# Side-chain mutations in a minibinder against a HIT domain-containing protein

The target is a HIT domain-containing protein.

Target sequence: MSKPGATAEANRQDPKDTIFAKIVAGQIPCKKVYEDDLCLVFDDIAPCAPVHCLIIPKKPIGGVSDLDGEEHKKILGHMMVTIPKVAEIKGIDGYRLVINEGVHGCQSVRWLHIHIIGGKQLSWPPGCNV

Starting minibinder sequence: SSMVKGFKALLEKMDGLTAKESIDEIVRILRANGEDEIADTLEEIKKLVTPENERDAAYLLRDIAVFLKEDTEEGKENAKQSVDFLLKELEAQQ

Structure prediction before any mutation:
Amino acid sequence: MSKPGATAEANRQDPKDTIFAKIVAGQIPCKKVYEDDLCLVFDDIAPCAPVHCLIIPKKPIGGVSDLDGEEHKKILGHMMVTIPKVAEIKGIDGYRLVINEGVHGCQSVRWLHIHIIGGKQLSWPPGCNV
Amino acid sequence: SSMVKGFKALLEKMDGLTAKESIDEIVRILRANGEDEIADTLEEIKKLVTPENERDAAYLLRDIAVFLKEDTEEGKENAKQSVDFLLKELEAQQ
């Protein structure tokens, strides 16, 4: 079953017009976990596990398919090395990272985000119910 | 608290609600707990919900409920920030 908000229309949205753009701009609040010059981490408002947060870049990048060049390499590399810090802040030992891309990947907001899911024993195989 | 219990129950079912239904539930809980200012603004927002803005409204309404569930002054202030932002955005679409 696809996620209700993961439509072709949602995936055509300019990243700058998304809700995550508004959060990065400080126009609406979030339950912030961590923030630096390159990325923001906040709790997902519809969590699927005891710990479910999102790490996003502060620059507008729509999704994995839009990654290009050295600047994006720096941003994504930084986000990946930041994730262990987030795990420590949340007090979790292991976790699953998920990036949804496009309609078939169930992406509902066209601003690149990595789900950090944990706080319980997760189900096997990967990508199934948590 | 009545606020915490109310919003906890609401958040568990919000994916099955329209934005207007979500507003109705948030308002009901707020009024039962004497929180009329945010409830009044949400009633105005309800009049402005359309199929085109439904998705963004639904996200912000859940965000509002998450902050109200905290049942703290900071949570209420964050909820008010989101409510005021949503009203302003929808009014600009008139």

All structures here are predicted, and every statement about binding rests on computation from them rather than on measurement.

## The early turns of binder helix 4

The first step combines Y59F and R62Q. Against the baseline, the best design so far and at this point the starting one, the pair likely loses on binding by a wide margin. In the baseline, binder Tyr59 lies against a hydrophobic patch formed by target Ile19, Phe20, Ile23 and Ile45, while binder Arg62 rests on target Ile45 and Ala46. Phenylalanine keeps the ring but lacks the hydroxyl, and glutamine is shorter than arginine and uncharged. The variant cannot be placed reliably on the target, so its contacts are unknown and either mutation could be responsible. Both are discarded.

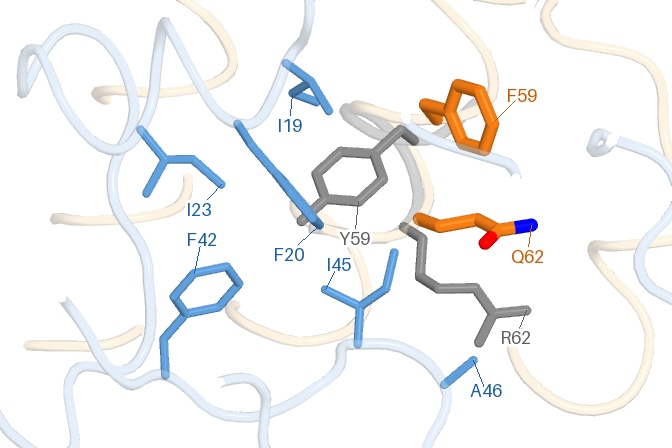
Y59F and R62Q near target Ile19, Phe20, Ile23, Phe42, Ile45 and Ala46, with old side chains in gray, new ones in orange and target residues in blue. Throughout, dashed lines are the polar contacts of just the one model drawn; the text goes by what most predictions agree on, which may be fewer bonds.

The second step introduces R55H, K69E and E77K. Should these be made, recognition of the target is predicted to improve. Binder Arg55, in helix 4, touches target Ala10 and hydrogen-bonds to Gln13, whereas the more compact His55 lies against Gly5, in a loop near the target's N-terminus. Binder positions 69 and 77 exchange charges but have no lasting contact with the target before or after. Binder Tyr59 also loses its contact with target Ile23. These contacts do not readily explain the gain, and no single mutation can be credited. All three enter the baseline.

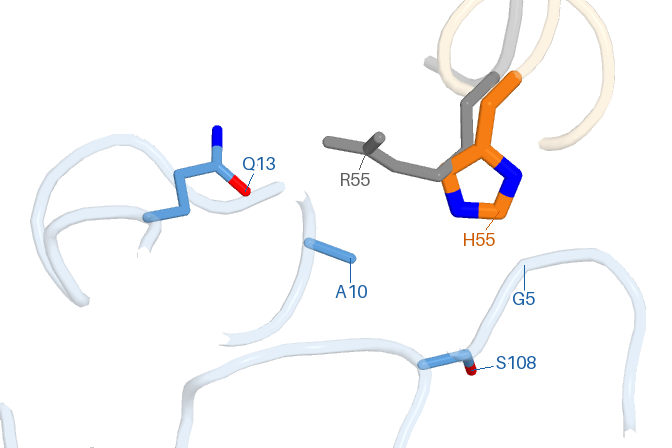
R55H with target Gly5, Ala10, Gln13 and Ser108.

## Around target Pro29 and Lys31

The third step pairs D63N with E70F, both in helix 4. Predicted binding worsens sharply, and no dependable model of the complex emerges. Binder Asp63 only grazes target Ile28, Pro29 and Ile45, but binder Glu70 lies along target Lys31 and forms a salt bridge with it. Asparagine removes a negative charge with little change in shape, while phenylalanine replaces the lysine's charged partner with a bulky ring. Loss of the salt bridge is a plausible cause, although this step cannot separate the mutations. Neither is retained.

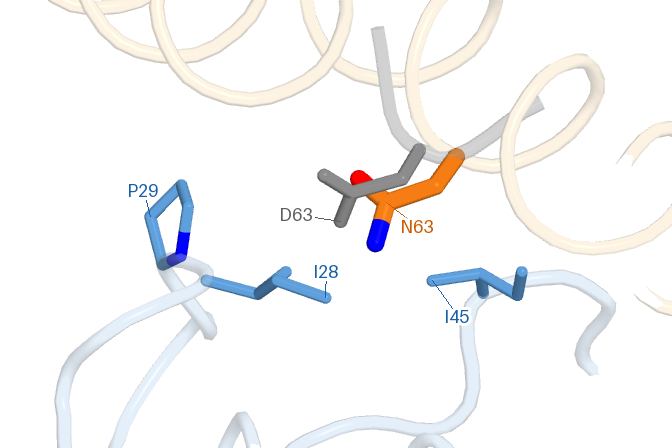
D63N with target Ile28, Pro29 and Ile45.

The fourth step makes E70D alone. In this model, it appears to leave the binder worse at binding the target. Aspartate keeps the negative charge but is one methylene shorter, and where Glu70 forms a salt bridge with target Lys31, Asp70 merely brushes it. The inference is that charge alone is insufficient, because the carboxylate must also reach the lysine. Glu70 stays.

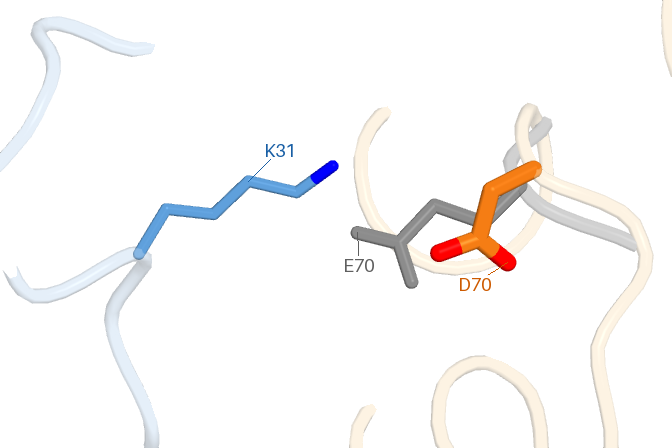
E70D with target Lys31.

The fifth step places N78I and F85Q in binder helix 5. Expected affinity falls far below that of the baseline. Binder Asn78 sits against target Pro29, and binder Phe85 covers target Lys22, Gln27 and Ile28. An aromatic ring suits such a surface, since it can shield both the isoleucine and the aliphatic parts of the polar residues. Glutamine offers much less nonpolar area, and isoleucine puts a branched, hydrophobic group in place of an amide. With no credible bound arrangement to inspect, the loss cannot be apportioned, and both mutations are dropped.

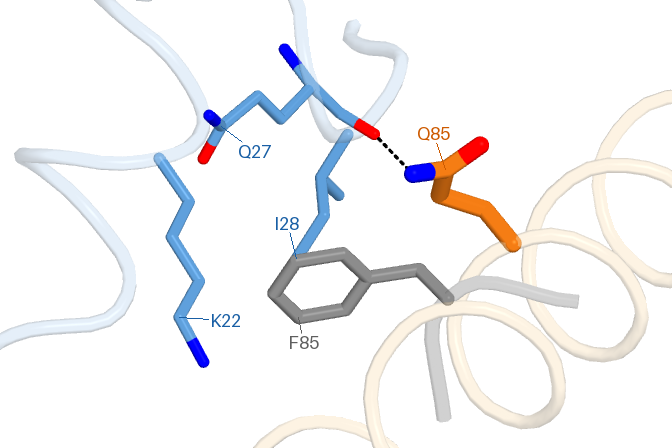
F85Q with target Lys22, Gln27 and Ile28.

The sixth step brings together V66N, E70I and N78T. Against the baseline, this variant likely loses heavily on binding, and its position on the target is unresolved. Binder Val66 ordinarily fits against target Lys31 and Ile45, where a polar asparagine would probably be a poorer match. Isoleucine at position 70 cannot form the salt bridge to target Lys31, and threonine reshapes the side chain facing target Pro29. The combination may be costly because it alters neighboring supports of the same lysine at once. The baseline is unchanged.

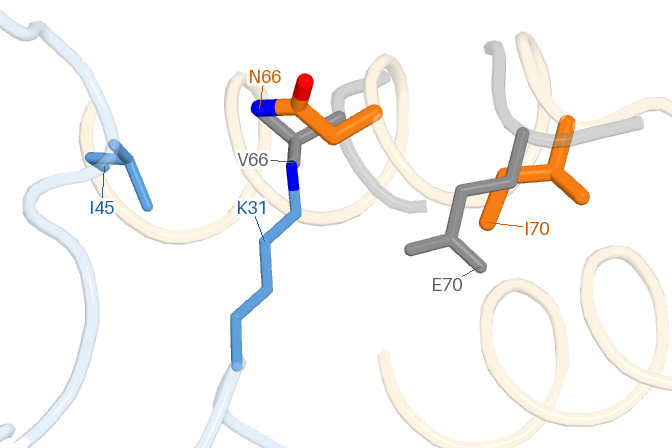
V66N and E70I with target Lys31 and Ile45.

## Along helix 4 and its neighboring helix

The seventh step applies H55R and S82T. With these in place, recognition of the target is expected to deteriorate. Binder His55 rests on target Gly5, but the restored arginine only skims Pro4, Gly5, Thr7 and Ala10 and does not recover its original hydrogen bond to Gln13. In helix 5, binder Ser82 lightly touches target Ile28 and Pro29, and threonine keeps only the faint contact with Pro29. The result agrees with the second step in suggesting that histidine suits position 55, though neither step isolates it. His55 and Ser82 remain.

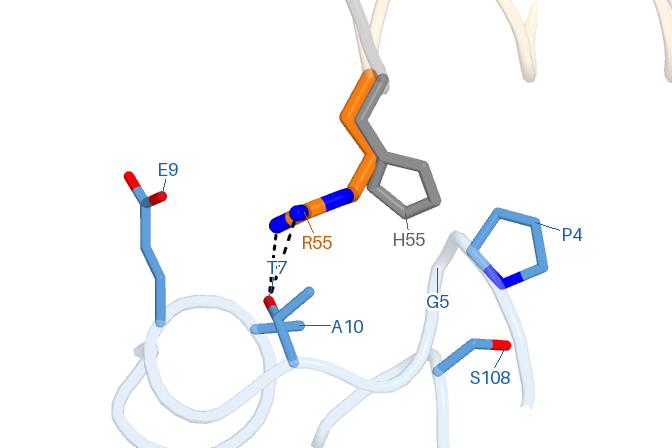
H55R with target Pro4, Gly5, Thr7, Glu9, Ala10 and Ser108.

The eighth step combines R62N, V66L and F67W. Modelled binding worsens greatly, leaving no trustworthy placement of the binder. In the baseline, binder Phe67 lies across target Pro29, Cys30 and Lys31, beside the contact that Val66 makes with target Lys31 and Ile45. Leucine and tryptophan preserve hydrophobic character but add bulk at adjacent positions, which may crowd a surface that already fits closely. Asparagine at position 62 may meanwhile be too short to reach target Ile45 and Ala46. None of the three is carried forward.

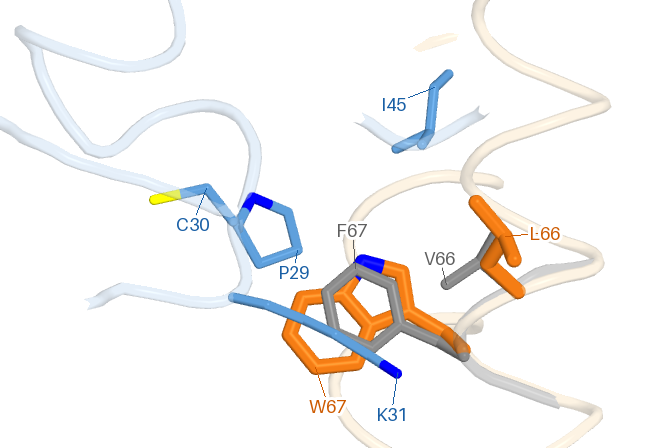
F67W and V66L, with the variant laid onto the earlier design's pose, beside target Pro29, Cys30, Lys31 and Ile45.

The ninth step introduces Y59M, F67L and E70Y. In this model, they appear to leave the binder far worse at binding the target, with no well-defined complex. Methionine replaces the ring that meets target Ile19, Phe20 and Ile45, leucine replaces the ring over target Pro29 to Lys31, and tyrosine removes the acid that pairs with Lys31. General hydrophobicity may be a poor substitute for flat aromatic surfaces, but the lost salt bridge could equally account for the result. The variant is set aside.

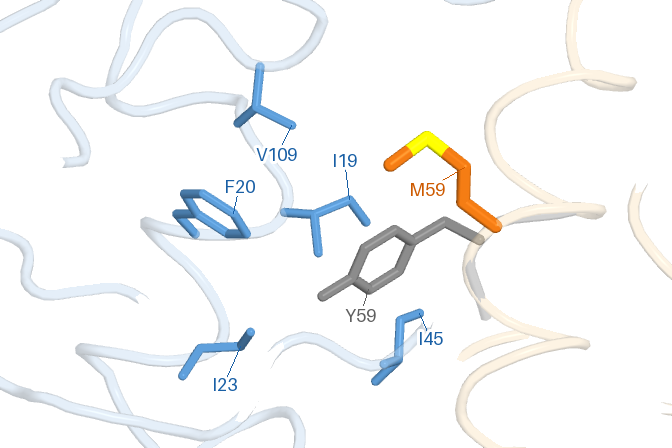
Y59M, with the variant laid onto the earlier design's pose, beside target Ile19, Phe20, Ile23, Ile45 and Val109.

The tenth step makes Y59I on its own. Predicted affinity drops far below the baseline's, and the binder again has no reliable position on the target. Here the loss belongs to a single mutation. Isoleucine is hydrophobic, like target Ile19, Phe20 and Ile45, but it is short and branched close to the backbone. It probably cannot span this patch as tyrosine does, and it also lacks the hydroxyl. Tyr59 is kept.

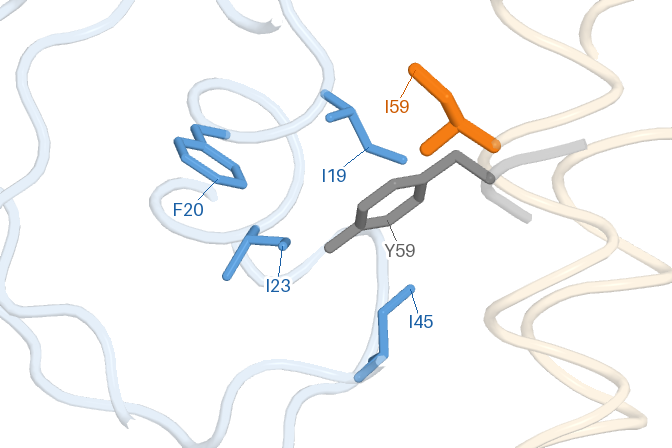
Y59I with target Ile19, Phe20, Ile23 and Ile45.

The eleventh step pairs A57S with I64M, both in helix 4. Against the baseline, the pair likely wins on binding. Neither position makes a persistent contact with the target, before or after mutation, so direct contacts offer no explanation. Serine adds a small hydroxyl and methionine is more flexible than isoleucine, and these changes might adjust how the helix sits within the binder and presents its binding face. Their separate effects are unknown, and both join the baseline.

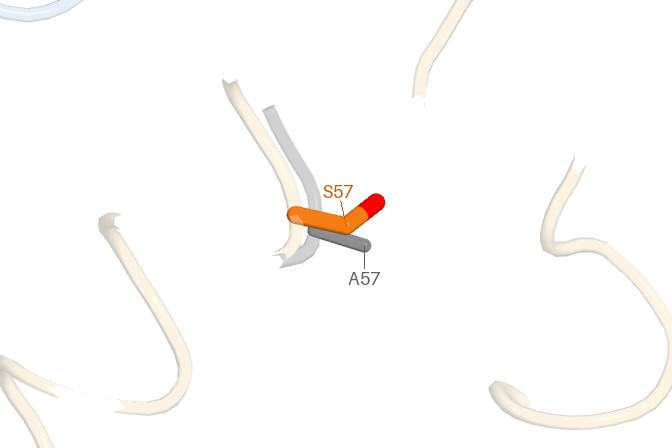
A57S, with no target residue close enough to be drawn.

## Between target Pro29 and Ile45

The twelfth step combines R62F and N78E. Should both be made, recognition of the target is predicted to decline. Binder Phe62 meets target Ile45 and Ala46 just as arginine does, and binder Glu78 still lies against target Pro29. Nearby, however, binder Gln81 loses its own contact with that proline. The pair also removes a positive charge and adds a negative one, so preserving a residue's neighbors need not preserve the quality of the interaction. Either mutation may be responsible, and neither is adopted.

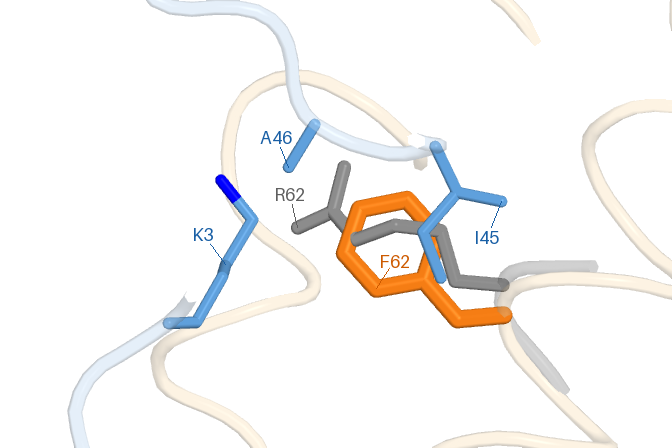
R62F with target Lys3, Ile45 and Ala46.

The thirteenth step makes N78Q alone. Predicted binding holds at about the baseline level. Glutamine extends the amide side chain by one methylene and keeps the contact with target Pro29. Position 78 therefore seems to tolerate a neutral amide of either length. With no clear advantage to the mutation, Asn78 stays.

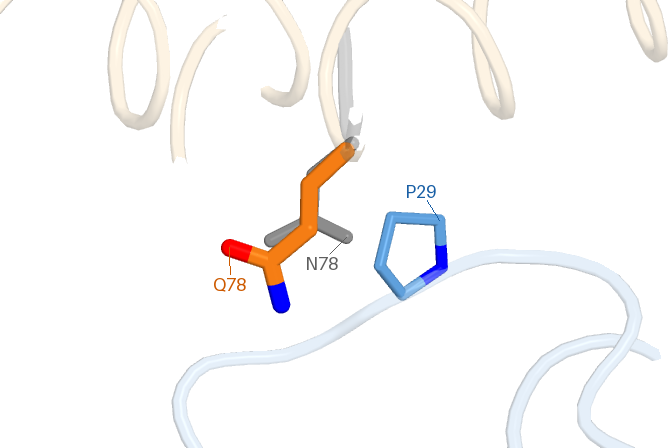
N78Q with target Pro29.

The fourteenth step introduces R62M and D63R. In this model, they appear to leave the binder much worse at binding the target. Binder Met62 keeps the contact with target Ile45 but loses Ala46. Binder Arg63 does more than the marginally engaged aspartate, hydrogen-bonding to the backbone of target Pro29 and pressing against Cys30 and Ile45. These new contacts bring no net benefit, perhaps because a large cation is costly to bury near target Lys31, or because Arg62 is missed. Both mutations are discarded.

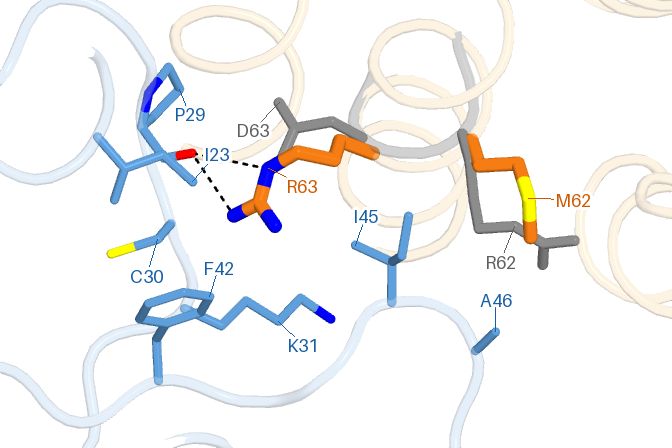
D63R and R62M with target Ile23, Pro29, Cys30, Lys31, Phe42, Ile45 and Ala46.

The fifteenth step applies Y59H, V66M and E70M. Computed affinity is greatly decreased relative to the baseline, and the binder's placement becomes uncertain. In the current baseline, binder Tyr59 again reaches target Ile23 as well as Ile19, Phe20 and Ile45, a patch that the smaller, more polar histidine would probably cover poorly. Methionine at position 66 lengthens the side chain facing target Lys31 and Ile45, and at position 70 it removes the salt bridge. Single mutations at 59 and 70 have already lowered predicted binding, so little can be concluded about position 66. The baseline stands.

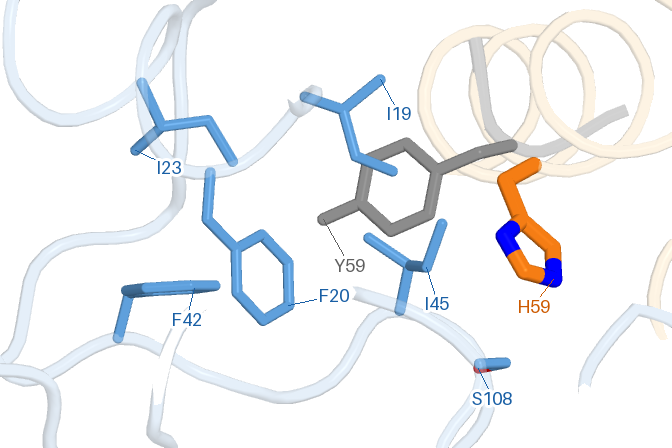
Y59H, with the variant laid onto the earlier design's pose, beside target Ile19, Phe20, Ile23, Phe42, Ile45 and Ser108.

The sixteenth step makes D63N by itself. Against the baseline, it likely wins on binding. Where Asp63 only grazes target Ile28, Pro29 and Ile45, Asn63 forms a hydrogen bond to the backbone of Pro29. A proline backbone offers only its carbonyl as a partner, and an amide can donate to that oxygen whereas a charged carboxylate cannot. Arg63 makes such a bond too, so asparagine may owe its advantage to doing so without added bulk or charge. The result also points to E70F as the main liability in the third step, although the baseline has since changed. D63N is retained.

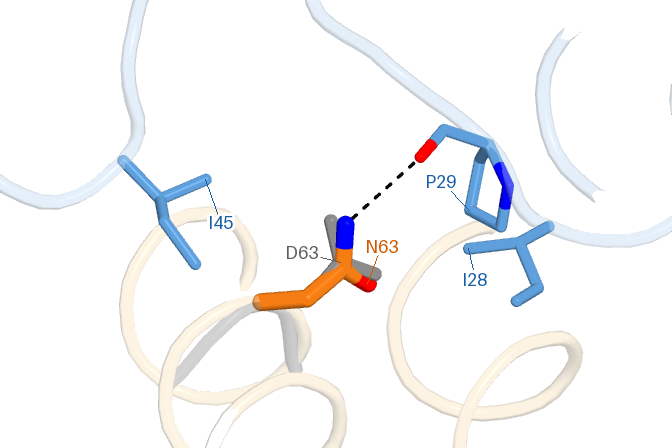
D63N with target Ile28, Pro29 and Ile45.

## What the target wants from a binder

The best design overall carries R55H, A57S, D63N, I64M, K69E and E77K. It is predicted to bind far better than the starting design, with a confidently modelled interface.

Final minibinder sequence: SSMVKGFKALLEKMDGLTAKESIDEIVRILRANGEDEIADTLEEIKKLVTPENEHDSAYLLRNMAVFLEEDTEEGKKNAKQSVDFLLKELEAQQ

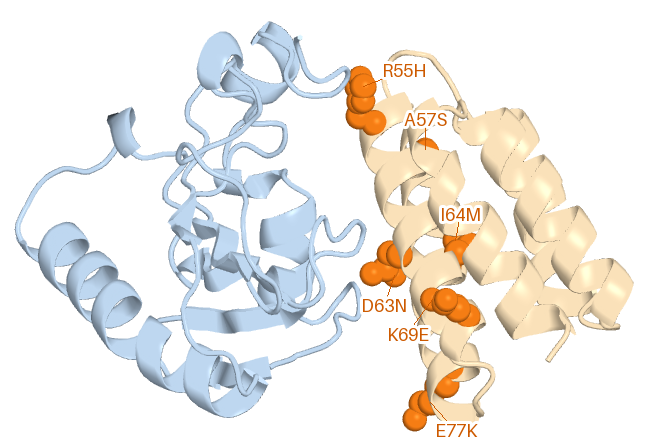
The final complex, with the target in pale blue, the binder in pale orange and side chains that differ from the start as orange spheres.

The predictions favor an interface carried by binder helix 4, with support from helix 5. The clearest preferences come from single mutations: tyrosine at 59 over the target's hydrophobic patch, a glutamate at 70 long enough to pair with target Lys31, and a small neutral donor, asparagine, at 63 for the backbone of target Pro29. Position 78 accepts either asparagine or glutamine.

Evidence from combined mutations more tentatively favors histidine at 55, arginine at 62, a compact valine at 66 and phenylalanine at 67 and 85. Ser57, Met64, Glu69 and Lys77 accompany predicted gains without steadily contacting the target. Binder Asp56 and Leu60, against target Ile19, and Gln81, which hydrogen-bonds to the backbone of target Gly26 and Gln27, belong to the interface but are untested.

The predictions argue against replacing Tyr59, shortening or neutralizing Glu70, and, less certainly, adding bulk at 63, 66 or 67. They favor side chains matched to the target in reach and hydrogen-bonding role over those that simply touch more of it.